Antibody Fv design against ketopantoate reductase PanE/ApbA

The target is ketopantoate reductase PanE/ApbA from Lactobacillales: MRTLSYTVLGSGAMGLRFGLLLKEHLKAQVDFIDTWQEQVDTIQKQGDVYQSRDGKNRHLVPIDIYLPENYSGKPDVLIIFDK

The starting Fv, numbered sequentially along each chain: VH: EVKLEESGGGLVQPGRSMKLSCVASGFSISKGWMNWVRQSPEKGLEWIAQILTKSRKYETYYSDSVKGRFTISRDDSKSSVYLQMKNLRSEDMGIYYCTWTRLGESNWGQGTSVTVSS VL: DVVMTQTPLSLPVSLGDQASISCRSSQSLDYNYFGAFLHWYLQKPGQSPKLLIHRVDVRQSGVPDRFSGSGSGTDFTLKISRVEAEDLGVYFCSQDTHKPDTFGGGTKLELK

All structures and binding effects here are computed predictions, not measurements.

Round 1. Heavy-chain R56Y is paired with light-chain D57Y. Arg56 lies against target Gln37 and forms a salt bridge with target Asp41, while Asp57 bridges to target Arg58. The pair is predicted to be severely damaging, so the starting design remains the baseline. No reliable pose emerges. Losing charge pairing on both chains is a plausible cause, though the two substitutions cannot be separated.

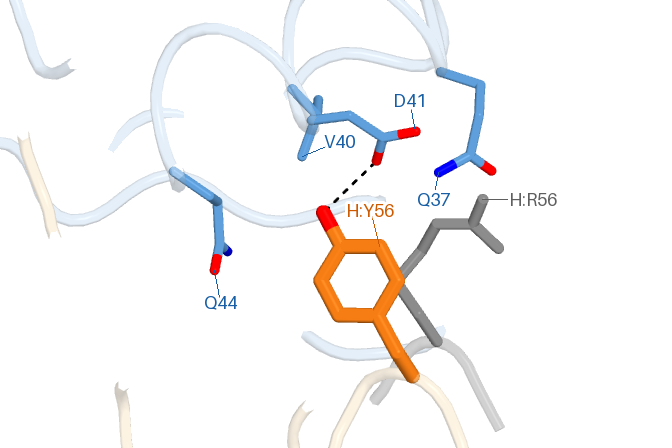
Heavy-chain R56Y, with the old side chain gray, the new one orange, and target Gln37, Val40, Asp41 and Gln44 blue. These views use one predicted model apiece and draw its polar contacts as dashes; the text counts only contacts that most of the models share.

Round 2. Heavy-chain R56K changes the partner of target Asp41 again, alongside light-chain F37Y, whose phenylalanine rests on target Thr42 and Gln46. This variant comes out far behind in the prediction and is dropped. Although both changes are chemically conservative, the complex cannot be placed with confidence, leaving no contacts to show which is responsible.

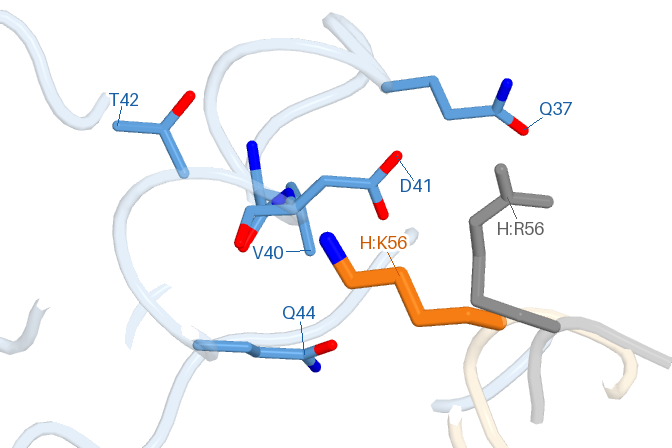
Heavy-chain R56K laid onto the earlier design's pose, near target Gln37, Asp41 and Gln44.

Round 3. The substitutions are heavy-chain L103K and light-chain D57E. Leu103, in CDR-H3, makes backbone hydrogen bonds with target Gln44 and Lys45 and packs against Gln44, Gly47, Pro62 and Ile63; Asp57 pairs with target Arg58. Together they are expected to reduce affinity, and neither is kept. Glu57 retains its salt bridge. Lys103 keeps the backbone bonds and reaches target Asp64, but of the old packing only Pro62 remains. The new charge pair may not repay that loss.

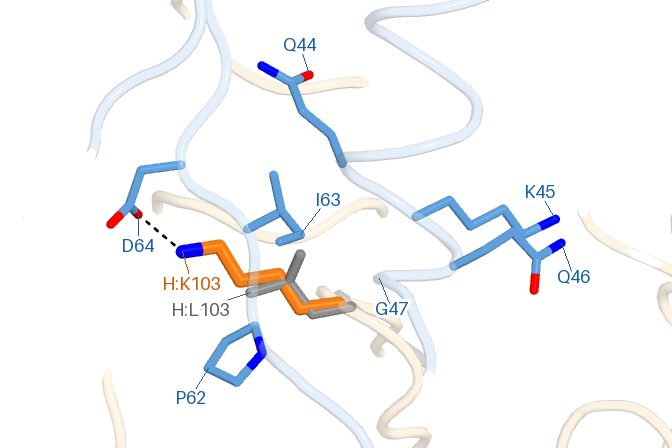
Heavy-chain L103K among target Gln44, Gly47, Pro62, Ile63 and Asp64.

Round 4. Light-chain R55V replaces a CDR-L2 arginine that hydrogen-bonds to the target's Gly47 backbone, bridges to Asp48 and leans on Val49. It is predicted to be tolerated, with no real gain, so the baseline stands. Val55 gives up those contacts but makes a backbone hydrogen bond to target Arg58, and heavy-chain Arg56 gains one to target Gln37. These may compensate, suggesting that the Asp48 bridge is dispensable here.

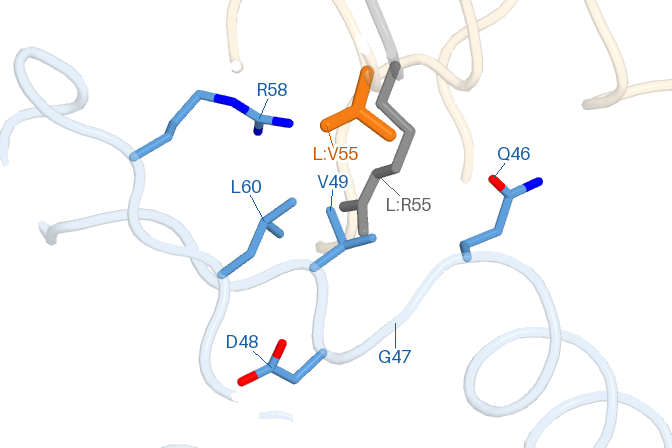
Light-chain R55V beside target Gly47, Asp48, Val49 and Arg58.

Round 5. Heavy-chain S55E comes with light-chain Y33F. Ser55 only grazes target Asn70, whereas Tyr33 covers target Gly12, Ala13 and Leu16 and hydrogen-bonds to Gln39 and the Ser11 backbone. The combination is expected to enhance affinity and becomes the baseline. Glu55 hydrogen-bonds to target Gln44 and Asn70 and packs against the latter. Phe33 keeps the nonpolar contacts without the hydrogen bonds. Glutamate's longer reach could explain the gain, but either substitution may contribute.

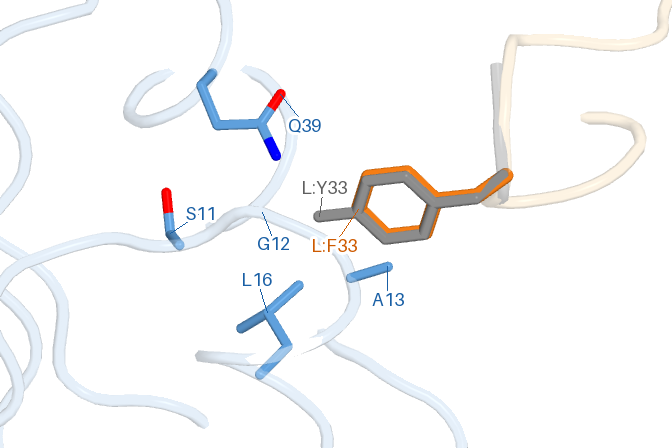
Light-chain Y33F with target Ser11, Gly12, Ala13, Leu16 and Gln39.

Round 6. Light-chain D96R reverses the charge of a CDR-L3 residue that bridges to target Lys45 and hydrogen-bonds to Gln46. Predicted affinity is essentially unchanged, and Asp96 stays. Arg96 brings like charges together, yet it packs against and hydrogen-bonds with both target residues. Elsewhere, heavy-chain Lys31 gains a bridge to target Asp64, while heavy-chain Arg56 loses packing and heavy-chain Leu103 loses its backbone bond to target Gln44. Gains and losses apparently cancel.

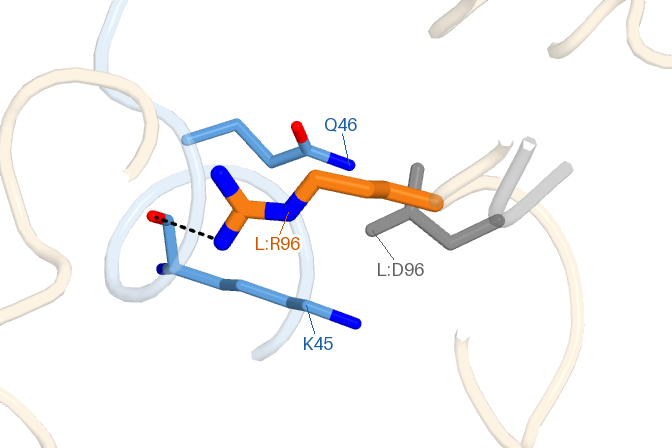
Light-chain D96R next to target Lys45 and Gln46.

Round 7. Heavy-chain G104A adds a methyl group where CDR-H3 makes a backbone hydrogen bond with target Lys45. The prediction puts it behind the baseline, and glycine is retained. Ala104 keeps that bond and touches target Leu60, but heavy-chain Arg102 loses a bridge to target Asp64 and heavy-chain Leu103 lifts off target Gly47. Even a small side chain seems to disturb how this loop sits.

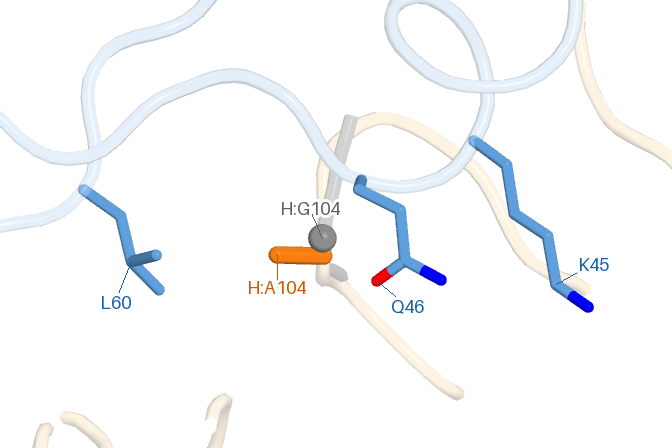
Heavy-chain G104A near target Lys45, Gln46 and Leu60.

Round 8. Light-chain F37Y is now tried alone, adding a hydroxyl to the ring that lies on target Thr42 and Gln46. It is expected to reduce affinity sharply and is discarded. Again there is no dependable pose, so this substitution could account for round 2 by itself. Perhaps the hydroxyl has no room, or is buried without a partner.

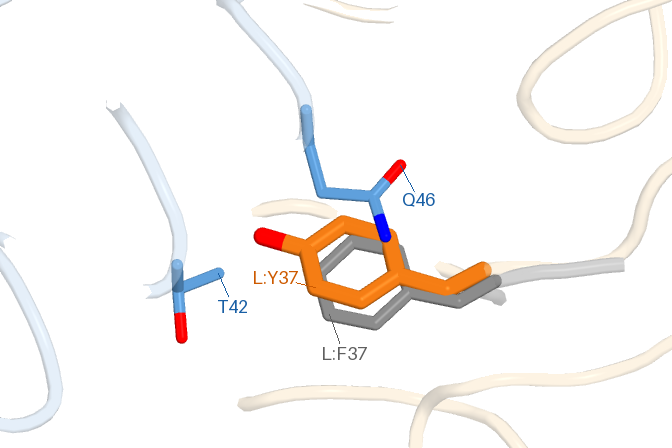
Light-chain F37Y with target Thr42 and Gln46.

Round 9. Heavy-chain T101I is combined with light-chain Q60M. Thr101 packs against target Lys45, and Gln60 just brushes target Leu60. The pair comes out ahead in the prediction, and both are carried forward. The new residues make much the same contacts, and heavy-chain Arg102 loses its bridge to target Asp64, so contacts alone do not explain the gain. Less polar side chains may better suit the leucine and the lysine's hydrocarbon stem.

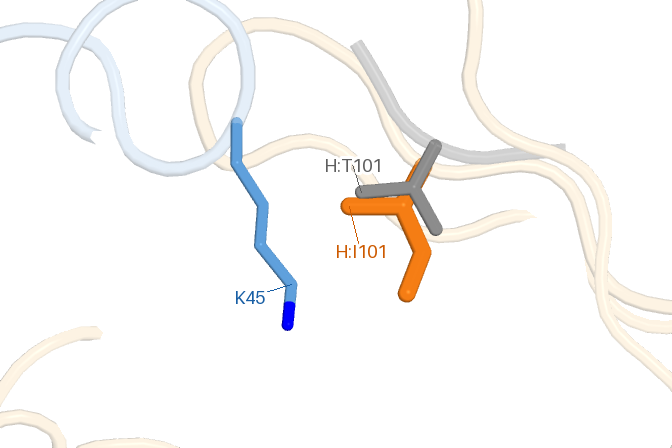
Heavy-chain T101I against target Lys45.

Round 10. Next are heavy-chain E55Q and light-chain V58W. Glu55 hydrogen-bonds to target Gln44 and Asn70, and Val58 contacts target Val49 and His59. A large drop in affinity is predicted, leaving the baseline as it is. Gln55 loses the hydrogen bond to Asn70, while Trp58 spreads onto target Arg58 and Leu60 as well. The lost bond, crowding by the bulky ring, or both could be responsible.

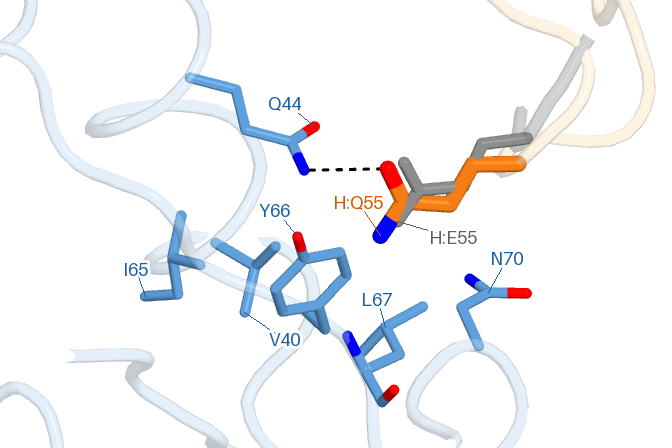
Heavy-chain E55Q near target Gln44, Tyr66 and Asn70.

Round 11. Light-chain F37V and D96I alter Phe37, which sits on target Thr42 and Gln46, and Asp96, which makes polar contacts with target Lys45 and Gln46. The variant falls behind in the prediction and is set aside. Val37 scarcely reaches Gln46, and Ile96 offers only packing. Light-chain Tyr31 also loses its hydrogen bond to target Glu38. Despite some heavy-chain gains, the light chain probably holds this target helix less well.

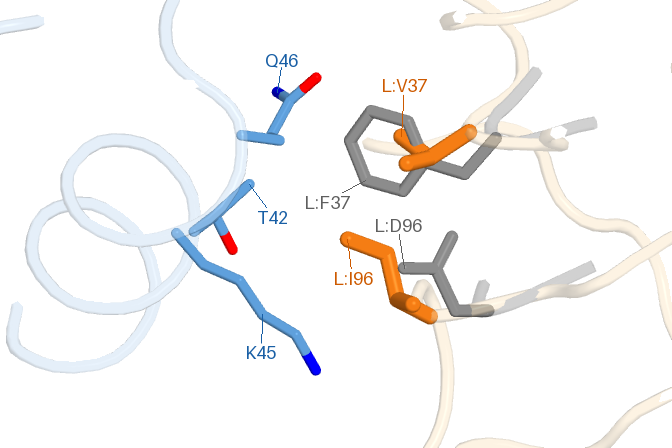
Light-chain D96I and F37V with target Thr42, Lys45 and Gln46.

Round 12. Heavy-chain R102K accompanies light-chain Y31V. Arg102 only skims target Gln44, Lys45 and Asp64 in this baseline, while Tyr31 hydrogen-bonds to target Glu38 and packs on Thr42. The pair is predicted to be highly damaging and is not adopted. Lys102 stays peripheral, and Val31 makes no consistent target contact. Valine's short reach is the likelier cause, though it is not tested alone.

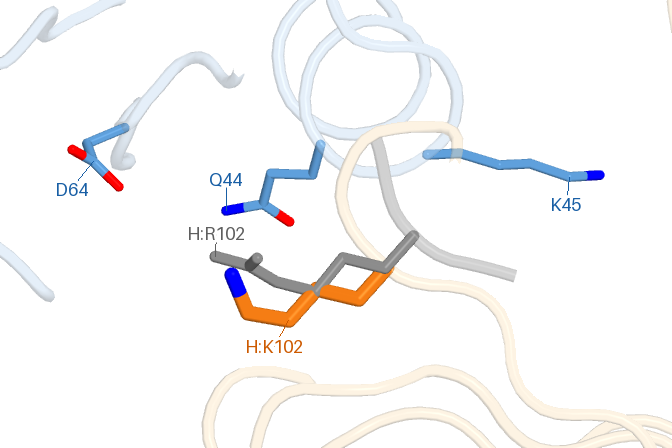
Heavy-chain R102K near target Gln44, Lys45 and Asp64.

Round 13. Light-chain R55Y puts a ring in place of the arginine that bridges to target Asp48 and touches Val49. Affinity is expected to fall, so arginine stays. Tyr55 keeps only the Val49 contact, although heavy-chain Gly104 gains a backbone bond with target Gln46. Valine also lacks the charge and was tolerated on an earlier baseline, so the difference may lie in tyrosine's bulk or its lack of a replacement bond to target Arg58.

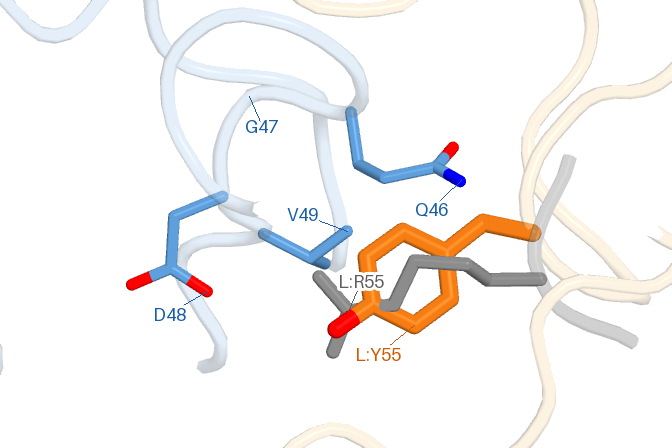
Light-chain R55Y beside target Gly47, Asp48 and Val49.

Round 14. Light-chain Y31R and F33Y both fall in CDR-L1, where Tyr31 engages target Glu38 and Thr42 and Phe33 covers target Gly12, Ala13 and Leu16. They are predicted to be tolerated, about level with the baseline, which is kept. Arg31 bridges to Glu38 and hydrogen-bonds to Thr42. Tyr33 leaves Gly12 and hydrogen-bonds to target Asp48. A long polar side chain can apparently do the job at light-chain position 31, at least in this pairing.

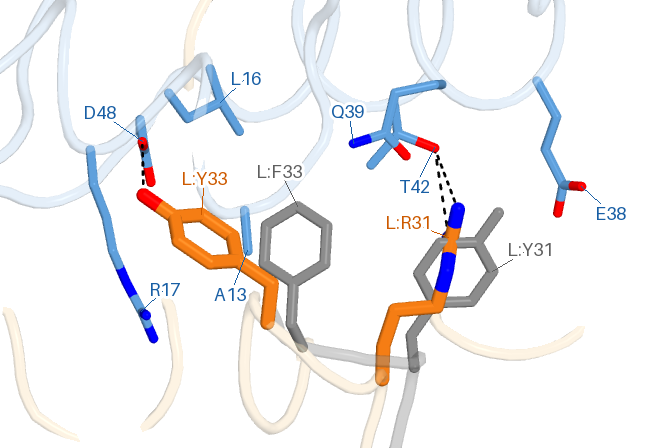
Light-chain F33Y and Y31R with target Ala13, Leu16, Glu38, Thr42 and Asp48.

Round 15. Heavy-chain G104I goes in with light-chain F34E. Gly104 makes its backbone bond with target Lys45, and Phe34 nestles among target Leu16, Gln39, Thr42 and Ile43. This design lands far behind in the prediction and is dropped. Ile104 touches target Leu60 but loses the backbone bond, and heavy-chain Leu103 loses its own to target Gln44. Glu34 abandons the packing and approaches the like-charged target Asp48. Both plausibly hurt, one by displacing CDR-H3 and the other by vacating a largely nonpolar patch.

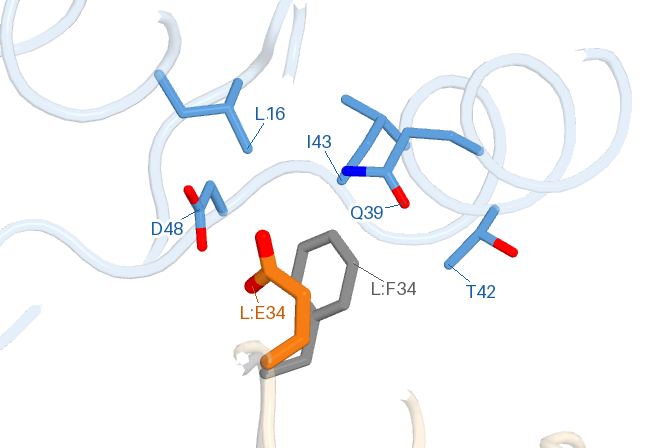
Light-chain F34E with target Leu16, Gln39, Thr42, Ile43 and Asp48.

Round 16. Heavy-chain R56S and light-chain D96L replace the salt-bridge partners of target Asp41 and Lys45, respectively. The prediction finds the pair damaging, and the baseline holds. Ser56 hardly reaches the target, while Leu96 packs on Lys45 without the bridge or the hydrogen bond to target Gln46. Those lost polar contacts probably outweigh the new hydrogen bonds that Gln46 forms elsewhere.

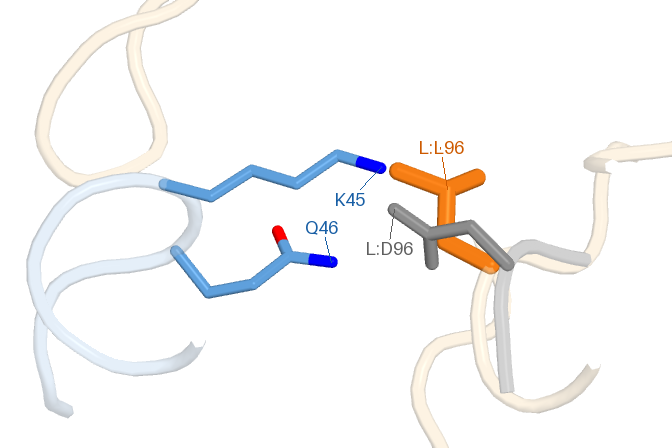
Light-chain D96L next to target Lys45 and Gln46.

Round 17. Heavy-chain L103N changes the residue whose backbone bonds to target Gln44 and Lys45 and whose packing covers Gln44, Gly47, Pro62 and Ile63. It is predicted to be advantageous and becomes the baseline. Asn103 preserves the backbone bonds and most of the packing, and adds a hydrogen bond to the target's Ile63 backbone. Heavy-chain Arg102 also regains its bridge to target Asp64. Unlike lysine, this roughly leucine-sized amide seems to add polar bonding while still fitting the site.

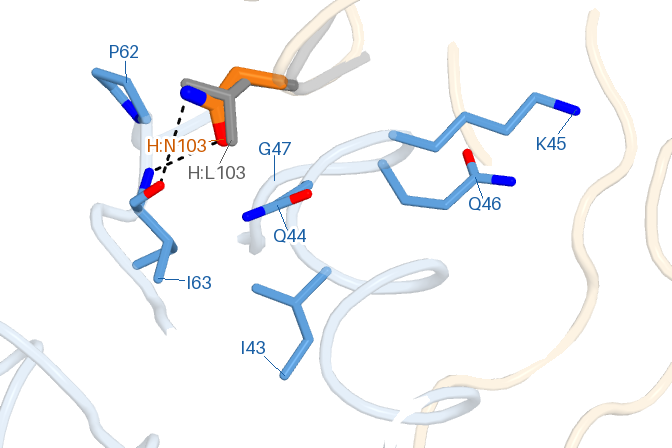
Heavy-chain L103N among target Gln44, Lys45, Gly47, Pro62 and Ile63.

Round 18. Heavy-chain R56K and light-chain R55K exchange arginines that bridge to target Asp41 and Asp48 and pack on target Gln37 and Val49, respectively. The swap is expected to reduce affinity and is not kept. Lys56 holds its bridge but loses its packing, while Lys55 keeps its packing but loses its bridge. Charge alone seems not to replace arginine's longer reach and broad, flat tip, though the cost cannot be assigned to either site.

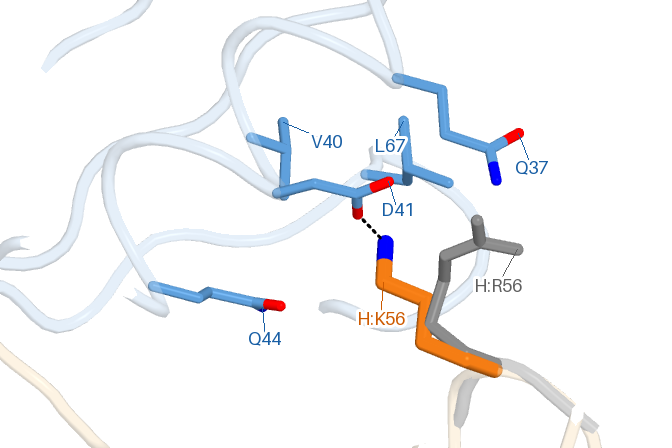
Heavy-chain R56K near target Gln37, Val40 and Asp41.

The best design overall is the round 17 baseline, carrying heavy-chain S55E, T101I and L103N and light-chain Y33F and Q60M. It comes out far ahead of the start in the prediction, with a confidently modelled interface.

Its sequence: VH: EVKLEESGGGLVQPGRSMKLSCVASGFSISKGWMNWVRQSPEKGLEWIAQILTKERKYETYYSDSVKGRFTISRDDSKSSVYLQMKNLRSEDMGIYYCTWIRNGESNWGQGTSVTVSS VL: DVVMTQTPLSLPVSLGDQASISCRSSQSLDYNFFGAFLHWYLQKPGQSPKLLIHRVDVRMSGVPDRFSGSGSGTDFTLKISRVEAEDLGVYFCSQDTHKPDTFGGGTKLELK

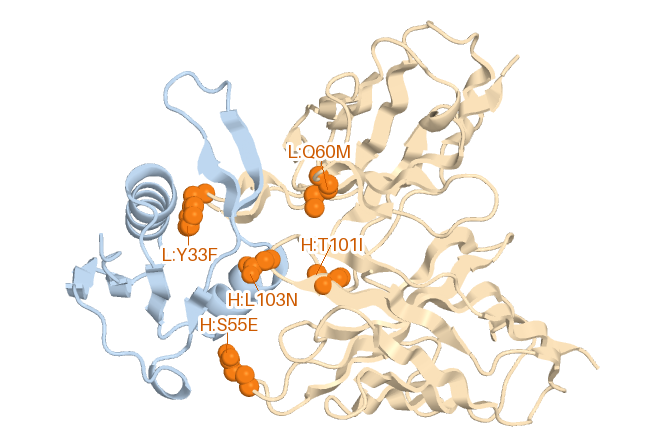
The final complex, with the target pale blue, the binder pale orange and side chains that differ from the start as orange spheres.

The predictions favor a binder built around the target helix from Gln37 to Gln46. Target Lys45 is met by heavy-chain Trp33 and Ile101, light-chain Asp96 and Asp101, and the CDR-H3 backbone. That loop does best with glycine at heavy-chain 104 and a compact amide at 103. Light-chain Phe33, Phe34 and Phe37 supply aromatic packing from target Leu16 across to Gln46, while light-chain 31 appears to need a long polar side chain for target Glu38.

Around this core, the favored design has heavy-chain Arg56 facing target Asp41, heavy-chain Glu55 near target Gln44 and Asn70, and light-chain Asp57 facing target Arg58. Light-chain Val58 and Met60 provide modest nonpolar contacts near target Leu60. Evidence for these choices comes from paired substitutions, so it is less certain.

The clearest things to avoid are tyrosine at light-chain 37 or 55 and a side chain at heavy-chain 104. Paired rounds also argue against an acid at light-chain 34, valine at light-chain 31 and tryptophan at light-chain 58. Salt bridges alone are a poor guide to predicted affinity here, since light-chain R55V and D96R each give one up and are tolerated.